Student: Target Arg33 catches my eye: a positively charged loop residue that both antibody chains reach. The target is a cystatin domain protein from an unclassified Limnohabitans bacterium, perhaps just one domain of it.
Target sequence: MGGAWAPADAFSPEVQEAARFAVQTFAVQNKARVLYKDVTQARQQVVAGLNFELQLQVTLDGTSRSVSATVWRQPDGSYRLRAWEWLD
The binder is an antibody Fv, a heavy and a light variable domain, numbered straight along each chain.
Starting binder, our first reference: VH: DVQLVESGGGLVQPGGSRKLSCAASGFTFSDYHMHWVRQAPEMGLEWVAYIRGPEGPAYYGDTVKGRFTISRDNPKNTLFLQMTSLRSEDTAMYYCARESADGGGIPEGFAYWGQGTSVTVSS VL: NIMLTQSPSSLAVSAGERVTMSCKSTQSVEERLFGLNILAWYQQKPGQSPKLLIYWASKRHSGVPDRFTGSGSGTDFTLTINSVQPEDLAVYYCHQDFEWFTFGGGTKLEIK

Backbone model:
């Protein structure tokens, strides 16, 4: 399905943009009160484009939660939120 | 124009119950997260309860958890606060408040408040 | 929980004077992906409901006069009224909803 997963810099512009997209997309799609707190781990995988797997700390309705989000940046530069799984 | 109108307050004895209503108009009610905020006489504002649009879940301040229930009837554009086991410290003006942004936006504070309804708990 | 401490608790000034008041949080209220501080200021005039003045620490709500400015970031925030008017008599509350929903204790502004 693509290259191996490799660590990514949580503070890189690429990871930050993917995190922004993930949080914003989830919040809009679910009408959810979700706010970003931190990226605690990031991985990326070369595919047709890039997959990002992000472990995030967020608030949901005011409470801290942990989530694993998968974001696909397609070759044309557009994004898709592929997975959002609560870890806690 | 956005309007929020609270009702159902009044005098109640300790240990009693009371259900507050907030009639909403001028916006798509189900798109918005809603709050109750109270203010005891001569005191500051205290957040009481929150319900996510359209159908929850609901969350409560520590001082009311287990005694108060927030709910909404979206077809009737109405928010409720069911209060039970009332205490003298629950005496306050109760405000219904709407978040400025609809659900899914970054919070912009509470731009819309009702006029409040007064609850007095006295023996 | 994020606690908000406002200071001073009250002050009195003459019309036309510049007023500053402080709100300090025990933890950062900054949403760092968008760079927004989830901190609001409200005005409550005697006998009235609170009115939103400022959100995101510094953005004026629609219809709020230019004399009201918010500033600060992270844990330290300030509301400034550049030239106080008699109708500014009120209690001013800060409020965060980054993590839970917390109001400060308020600052009462009186006009001499």
């Amino acid at each position: 399905m693509g290259g191996a997963w490799a660590p990514a810099d949580a503070f890189s512009p690429e990871v930050q943009e993917a995190a922004r997209f993930a949080v914003q997309t989830f919040a809009v799609q679910n009408k959810a009160r979700v706010l970003y707190k931190d990226v605690t781990q990031a991985r990326q995988q070369v595919v047709a484009g890039l997959n990002f797997e992000l472990q995030l700390q967020v608030t949901l309705d005011g409470t801290s939660r942990s989530v694993s989000a998968t974001v696909w940046r397609q070759p044309d530069g557009s994004y898709r939120l592929r997975a959002w799984e609560w870890l806690d | 124009d956005v309007q929020l109108v609270e009702s159902g307050g009044g005098l109640v004895q300790p240990g009693g119950s009371r259900k507050l209503s907030c009639a909403a108009s001028g916006f798509t009610f189900s798109d918005y997260h809603m709050h109750w905020v109270r203010q005891a006489p001569e005191m500051g504002l205290e957040w009481v309860a929150y319900i996510r649009g359209p159908e929850g879940p609901a969350y409560y301040g520590d001082t009311v958890k287990g005694r108060f229930t927030i709910s909404r009837d979206n077809p009737k554009n109405t928010l409720f606060l069911q209060m039970t086991s009332l205490r003298s410290e629950d005496t306050a003006m109760y405000y219904c408040a709407r978040e400025s942004a609809d659900g899914g936006g970054i919070p912009e504070g509470f731009a819309y408040w009702g006029q409040g309804t007064s609850v007095t708990v006295s023996s | 929980n994020i606690m908000l401490t406002q200071s001073p608790s009250s002050l009195a000034v003459s019309a036309g004077e510049r007023v500053t008041m402080s709100c300090k949080s025990t933890q950062s209220v900054e949403e760092r992906l968008f760079g927004l501080n989830i901190l609001a200021w409200y005005q409550q005039k005697p006998g009235q409901s609170p009115k939103l003045l400022i959100y995101w620490a510094s953005k004026r709500h629609s219809g709020v006069p230019d004399r009201f400015t918010g500033s600060g970031s992270g844990t330290d925030f300030t509301l400034t009224i550049n030239s106080v008017q008699p109708e500014d008599l009120a209690v001013y509350y800060c409020h965060q909803d980054f993590e839970w929903f917390t109001f400060g204790g308020g600052t009462k502004l009186e006009i001499k």
What holds Arg33 at the outset?

Tutor: Mostly acids. H:Glu99 and L:Asp97 both form salt bridges with it, while H:His33, H:Tyr50, H:Pro107 and L:Phe101 lie against it. Around it, H:Arg52 pairs with target Asp61, L:Glu99 with target Lys37 and L:Arg32 with target Asp38. L:Leu33 reaches the helix residues Gln16, Ala19 and Arg20. Bear in mind that the structures and the binding effects alike come from computation; nobody has measured them.

Student: Start with H:R52T/H:G103E, one change in CDR-H2 and one in CDR-H3. How does that variant do?

Tutor: It is a poorer predicted binder, so the reference stays. H:Arg52 loses its salt bridge with target Asp61, and H:Thr52 hardly meets that residue. H:Glu103 now rests on target Lys31, but H:Asp31 gives up its own salt bridge with that lysine. Perhaps the new acid only replaces one charge pairing while another disappears. The two changes can't be separated here.

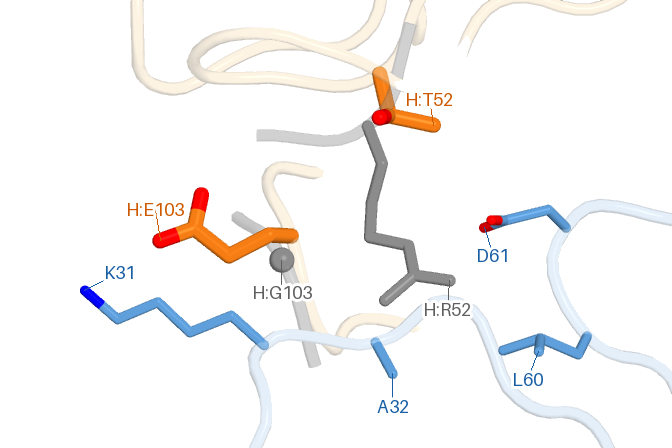
H:R52T/H:G103E near target Lys31, Ala32, Leu60 and Asp61, with the old side chains gray, the new ones orange and the target's residues blue. Only one of the repeated predictions is pictured each time, with dashes for its possible hydrogen bonds; the discussion ignores those that don't recur across predictions.

Student: Next, two acids in CDR-L3 become uncharged: L:D97M/L:E99Q. Is that helpful?

Tutor: No, computed binding goes down, and the reference is kept. L:Asp97 had a salt bridge and a backbone hydrogen bond to target Arg33; L:Met97 keeps only the backbone bond. L:Glu99 had a salt bridge with target Lys37 and a hydrogen bond to target Ser64; L:Gln99 keeps a hydrogen bond to Lys37 and its contact with Thr59. The likely reason is the loss of two negative charges facing two positive ones.

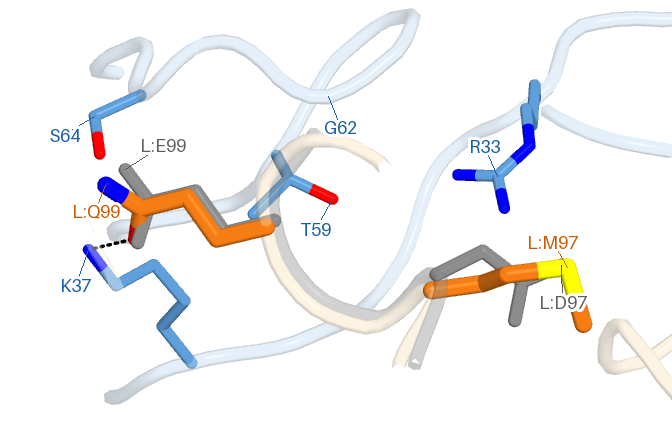
L:D97M/L:E99Q beside target Arg33, Lys37, Thr59, Gly62 and Ser64.

Student: What about H:G103R/L:E99N, which puts a positive charge in CDR-H3 and a shorter, neutral side chain in CDR-L3?

Tutor: A large predicted loss; the reference is unchanged. The model can't place either new residue reliably, so there are no new contacts to interpret. What we know is what stood there before: H:Gly103 only grazed target Lys31, while L:Glu99 held Lys37, Thr59 and Ser64. An arginine close to Lys31 may be repelled, and asparagine has no charge for Lys37, but the shares of blame remain open.

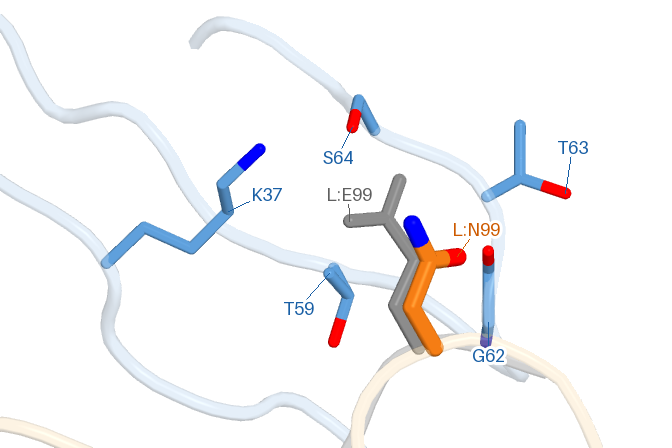
L:E99N at the site of target Lys37, Thr59, Gly62, Thr63 and Ser64.

Student: Now CDR-H2, with H:Y50H/H:Y59F. Does the model tolerate it?

Tutor: Far from it: this variant is much less likely to bind, by the model, and the reference stands. Both tyrosines hydrogen-bond to target Asp61, and H:Tyr50 also lies against Arg33. H:His50 leaves Arg33 and just skims Asp61; H:Phe59 still touches Asp61 but has no hydroxyl for a hydrogen bond. Losing polar contact with this acid probably hurts, though the pair doesn't show which change matters more.

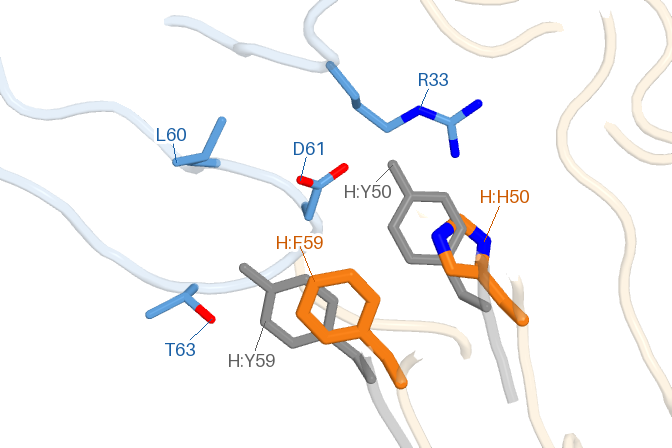
H:Y50H/H:Y59F around target Arg33, Leu60, Asp61 and Thr63.

Student: On the light chain, try L:R32Y/L:W100E, in CDR-L1 and CDR-L3.

Tutor: That is predicted to be harmful, so nothing carries forward. L:Arg32 had a salt bridge with target Asp38 and a hydrogen bond to the backbone of Lys37. L:Tyr32 swaps these for a hydrogen bond to Gln16 and contacts with Tyr36. L:Glu100 keeps the backbone-to-backbone bond with Gly62 that L:Trp100 made, but not the packing against Thr63. The missing positive charge opposite Asp38 may contribute.

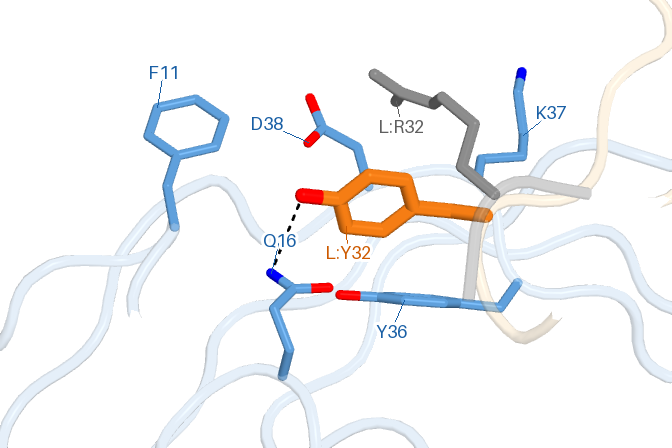
L:R32Y with target Phe11, Gln16, Tyr36, Lys37 and Asp38.

Student: And H:G104M/L:W100D? That gives CDR-H3 a larger side chain and CDR-L3 a smaller, acidic one.

Tutor: A predicted gain, and both changes join the reference. The contacts don't explain it well. H:Met104 only brushes target Gln24, where H:Gly104 skimmed Lys31 and its neighbors. L:Asp100 keeps the backbone bond with Gly62 but leaves Thr63. Elsewhere, L:Phe101 reaches Asp61, while H:Tyr59 and L:Glu99 each drop a hydrogen bond. Neither change can claim the credit.

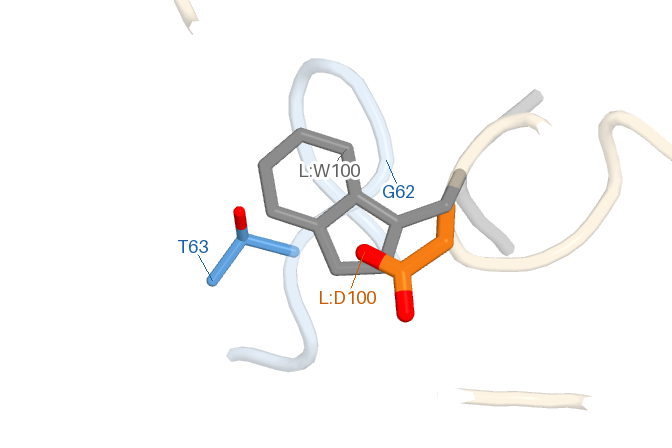
L:W100D beside target Gly62 and Thr63.

Student: From this new reference, what does H:M104S/L:R32M do?

Tutor: Very little: computed binding stays about level, and the reference is retained. H:Ser104 makes only fleeting contact, as H:Met104 did. L:Met32 loses the salt bridge with target Asp38 but lies against Tyr36 and Lys37 and gains a backbone-to-backbone bond with Tyr36. L:Leu33 meanwhile lets go of Gln16 and Ala19. Perhaps methionine's greasy contacts make up for the lost charge.

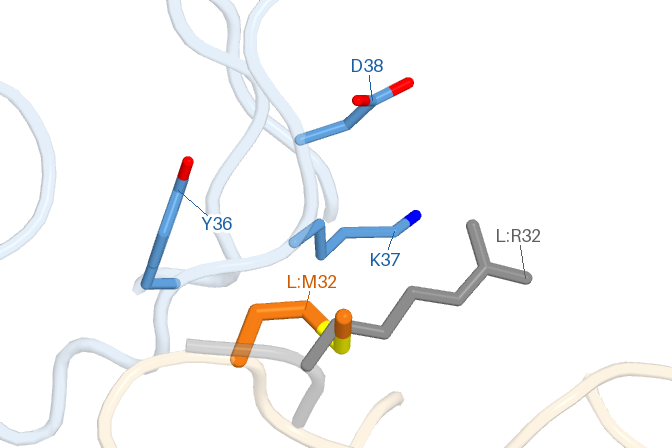
L:R32M next to target Tyr36, Lys37 and Asp38.

Student: One change alone, then: H:P107M, late in CDR-H3.

Tutor: Computed binding goes down sharply, so the proline stays in the reference. H:Pro107 touches target Arg33 and Leu35; H:Met107 keeps Arg33 but not Leu35. The neighboring H:Ile106 takes over at Leu35, and H:Tyr59 regains a hydrogen bond to Asp61, yet H:His33 leaves Arg33. These contacts don't account for so large a drop. One possibility is that a flexible side chain suits this spot less than a rigid proline.

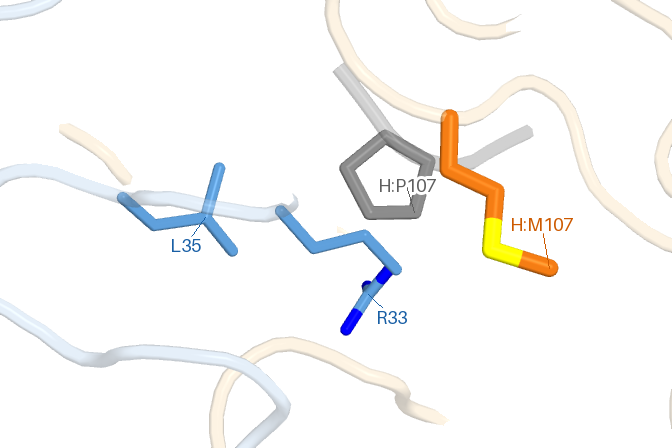
H:P107M against target Arg33 and Leu35.

Student: Would a bulkier, aromatic residue in CDR-L1 help? The variant is L:L33F/L:D100T.

Tutor: It is predicted to be harmless but no improvement, and the reference doesn't move. L:Phe33 keeps target Arg20 and Tyr36 but gives up Gln16, Ala19 and the backbone hydrogen bond to Arg20. L:Thr100 retains the backbone bond with Gly62, as might be expected of a contact that doesn't use the side chain.

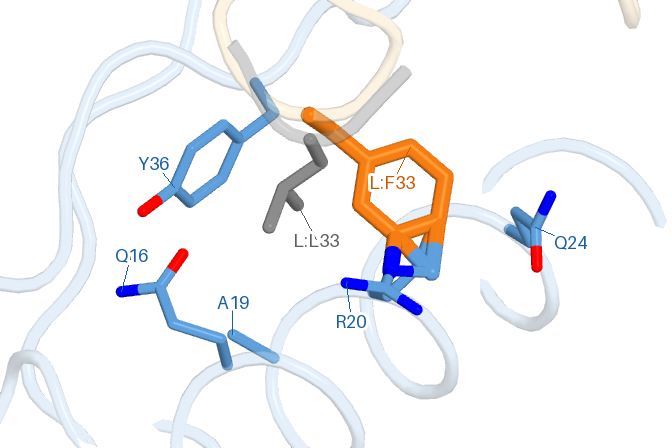
L:L33F facing target Gln16, Ala19, Arg20, Gln24 and Tyr36.

Student: H:R52T appeared earlier beside H:G103E. What happens when it is made alone?

Tutor: By the model, this variant binds about as well as the reference, which is kept. H:Arg52 loses its salt bridge with target Asp61 and its contact with Ala32, while H:Thr52 settles against Asp61. H:Tyr59 regains its hydrogen bond to Asp61, which may compensate. So H:G103E looks the likelier culprit in that earlier pair, though the background has since changed.

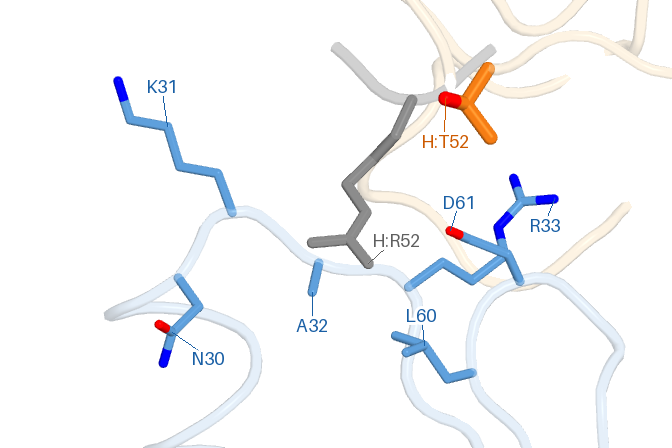
H:R52T near target Asn30, Lys31, Ala32, Arg33, Leu60 and Asp61.

Student: Back to CDR-L1, with a smaller residue this time: L:L33V.

Tutor: This one is a better predicted binder, and valine enters the reference. L:Val33 leaves target Gln16 and Ala19 and drops the backbone hydrogen bond to Arg20, but now touches Val23 and Gln24 while keeping Arg20 and Tyr36. Next door, L:Arg32 gains a hydrogen bond to Gln16 and a backbone-to-backbone bond with Tyr36. A compact, greasy side chain seems to fit here.

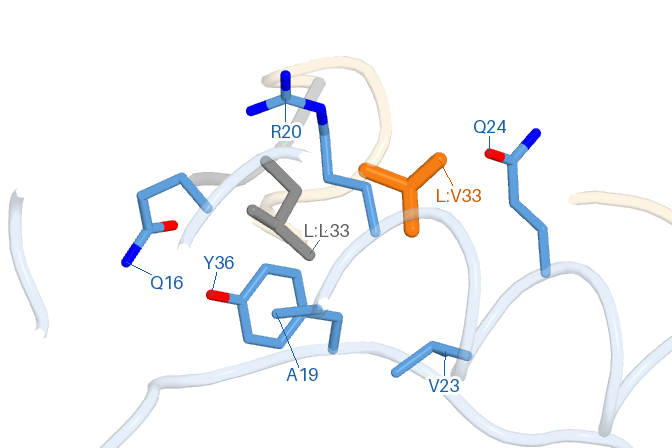
L:L33V with target Gln16, Ala19, Arg20, Val23, Gln24 and Tyr36.

Student: What if both CDR-L3 acids become tryptophan, L:D97W/L:E99W?

Tutor: A large predicted loss, leaving the reference as it was. L:Trp97 hardly meets target Arg33, where L:Asp97 had a salt bridge and a backbone hydrogen bond. L:Trp99 sits against Ser64 instead of pairing with Lys37. Large aromatics bring no negative charge to these two basic residues, which is the probable trouble, though the variant doesn't separate the positions.

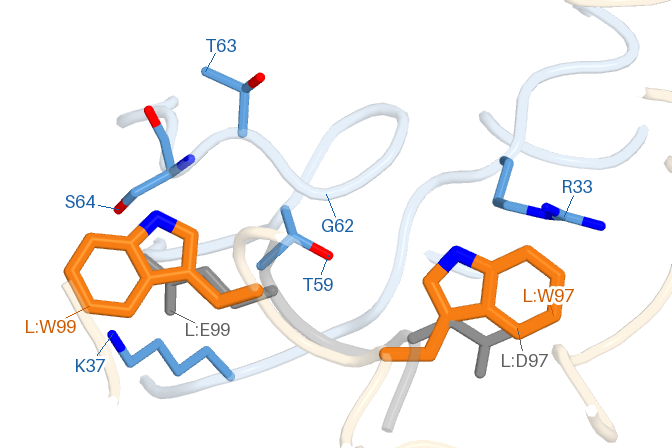
L:D97W/L:E99W around target Arg33, Lys37, Thr59, Gly62, Thr63 and Ser64.

Student: Now that valine is in place, how does L:V33F compare?

Tutor: It is less likely to bind, by the model, so valine remains. L:Phe33 trades target Val23 and Gln24 for Ala19, and L:Arg32 loses its hydrogen bond to Gln16. Phenylalanine is probably too bulky to keep valine's contacts. That agrees with the earlier pair, in which phenylalanine did no better than leucine.

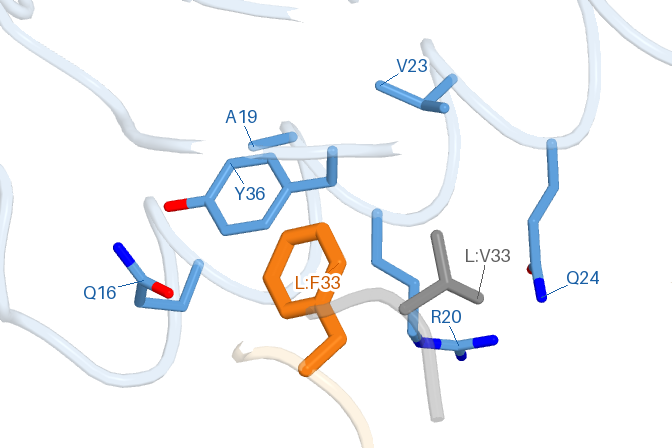
L:V33F facing target Gln16, Ala19, Arg20, Val23, Gln24 and Tyr36.

Student: Two methionines next, H:Y59M/L:I38M, in CDR-H2 and CDR-L1.

Tutor: Computed binding goes up, and both become part of the reference. H:Met59 still lies against target Asp61, as H:Tyr59 did. L:Met38 now rests on Leu35, which L:Ile38 only grazed; methionine's longer side chain may help it get there. H:Pro57 also reaches Asp61, although H:Pro107 leaves Leu35. The two changes arrive together, so their separate worth is unknown.

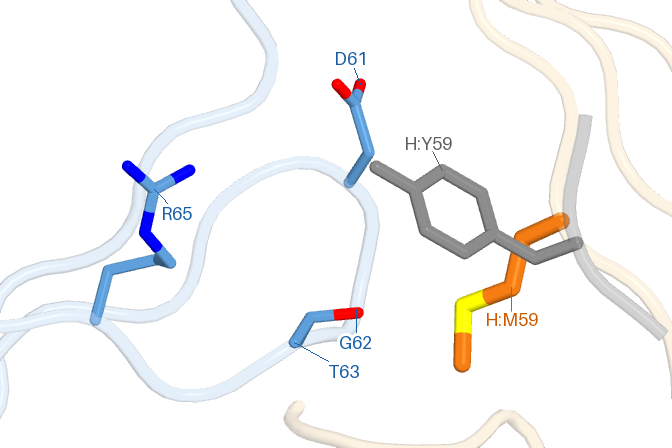
H:Y59M beside target Asp61, Gly62, Thr63 and Arg65.

Student: Let's test the heavy-chain acid facing Arg33: H:E99Q, in CDR-H3.

Tutor: A predicted loss, and the glutamate is retained. H:Glu99 both touches target Arg33 and forms a salt bridge with it; H:Gln99 holds no steady contact with the target. Glutamine is almost the same size but uncharged, so the charge itself seems to matter.

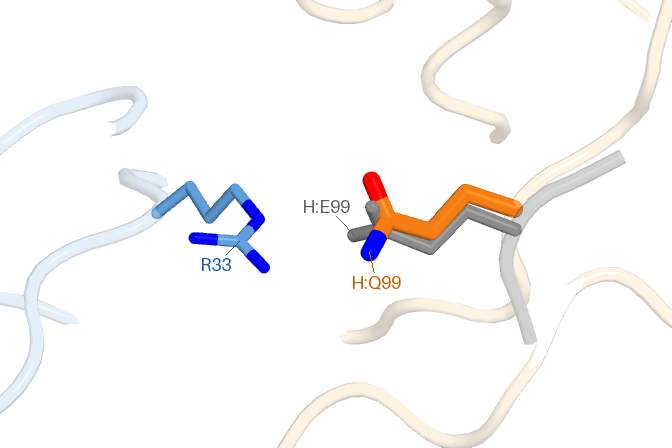
H:E99Q at target Arg33.

Student: Then keep the charge but shorten the side chain, with a second change in CDR-L1: H:E99D/L:R32P.

Tutor: This variant is predicted to be much worse, so the reference holds. The model settles on no dependable position for either new residue. At stake were the H:Glu99 salt bridge with target Arg33 and the many L:Arg32 contacts, with Gln16, Tyr36, Lys37 and Asp38. Proline can offer no charge to Asp38, but this pair alone can't say which change does the damage.

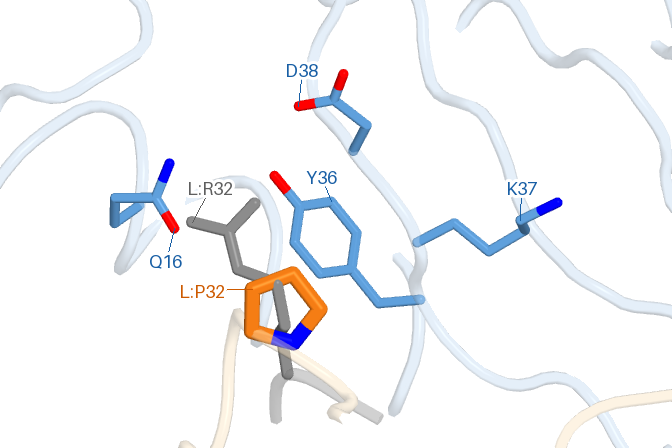
L:R32P at the site of target Gln16, Tyr36, Lys37 and Asp38.

Student: Can H:E99D on its own settle that?

Tutor: Largely, yes. It is predicted to be neutral, so the reference is unchanged, and suspicion in the previous pair falls on L:R32P. H:Asp99 keeps the salt bridge with target Arg33, though not the extra packing. It seems a negative charge matters more here than the exact length of the side chain.

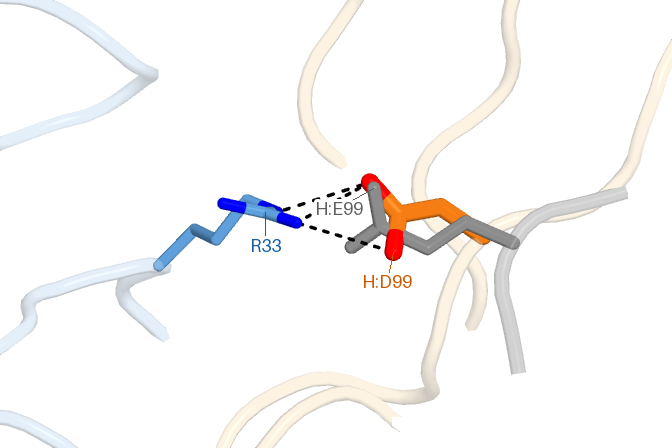
H:E99D at target Arg33.

Student: And H:R52Y/L:D97E, with an aromatic in CDR-H2 and a longer acid in CDR-L3?

Tutor: Computed binding falls steeply, and the reference stays. The whole predicted pose shifts: neither H:Tyr52 nor L:Glu97 keeps steady contact with the target, and H:His33 and H:Tyr50 lose Arg33. H:Arg52 had paired with Asp61, and L:Asp97 with Arg33. The longer acid may not fit, even with its charge intact, but the two changes can't be told apart.

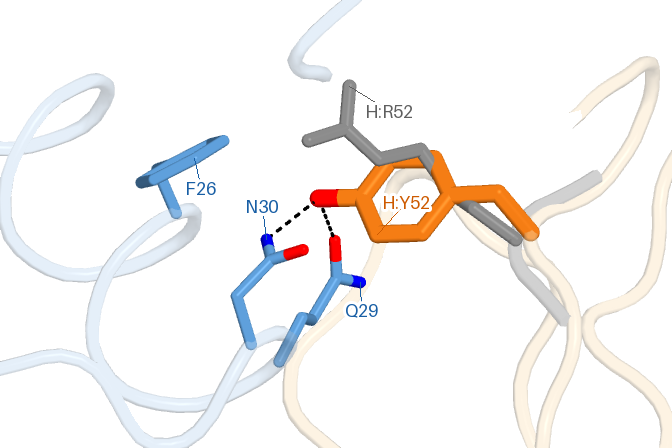
H:R52Y near target Phe26, Gln29 and Asn30, with the old binder laid onto the new pose.

Student: So which design comes out on top?

Tutor: The current reference, carrying H:G104M, H:Y59M, L:W100D, L:L33V and L:I38M. Its predicted gain over the starting binder is large.
Final binder: VH: DVQLVESGGGLVQPGGSRKLSCAASGFTFSDYHMHWVRQAPEMGLEWVAYIRGPEGPAMYGDTVKGRFTISRDNPKNTLFLQMTSLRSEDTAMYYCARESADGMGIPEGFAYWGQGTSVTVSS VL: NIMLTQSPSSLAVSAGERVTMSCKSTQSVEERVFGLNMLAWYQQKPGQSPKLLIYWASKRHSGVPDRFTGSGSGTDFTLTINSVQPEDLAVYYCHQDFEDFTFGGGTKLEIK

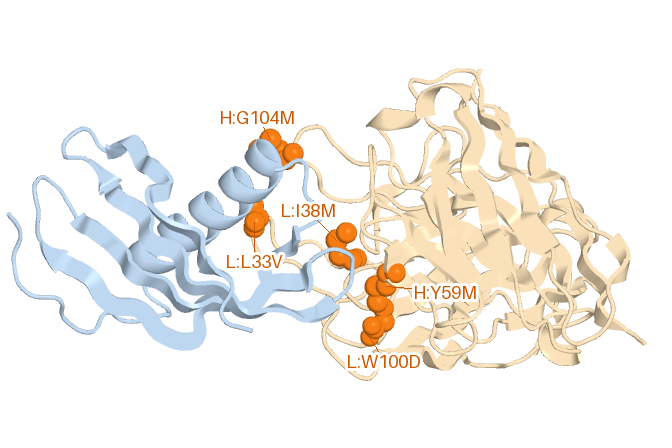
The whole final complex, with the target pale blue, the binder pale orange and the side chains that differ from the start as orange spheres.

Student: What, then, does this target want from a binder?

Tutor: The predictions favor acids facing its basic residues. At H:99, either glutamate or aspartate serves Arg33, while neutral glutamine does not. Aspartate at L:97 and glutamate at L:99 look worth keeping for Arg33 and Lys37: every variant that alters them is predicted to be worse, though always as part of a pair.

Around Asp61, keep H:Tyr50, with the caution that it was only tested alongside H:59. Position H:52 is more forgiving: arginine can pair with Asp61, and threonine alone is tolerated. Methionine at H:59 belongs to a favorable pair with methionine at L:38, where a greasy side chain can meet Leu35.

At L:33, valine is favored over both leucine and phenylalanine. At L:32, arginine makes the richest contacts; methionine appears tolerable, while proline is best avoided. Proline suits H:107, where methionine costs a great deal. L:100 bonds to Gly62 through its backbone, so several side chains keep that contact, and aspartate is the one in the best design.

Above all, avoid neutral or bulky aromatic replacements for the acids that face Arg33 and Lys37, and be wary of adding charge at H:103, where both attempts, each paired with another change, are predicted to do worse.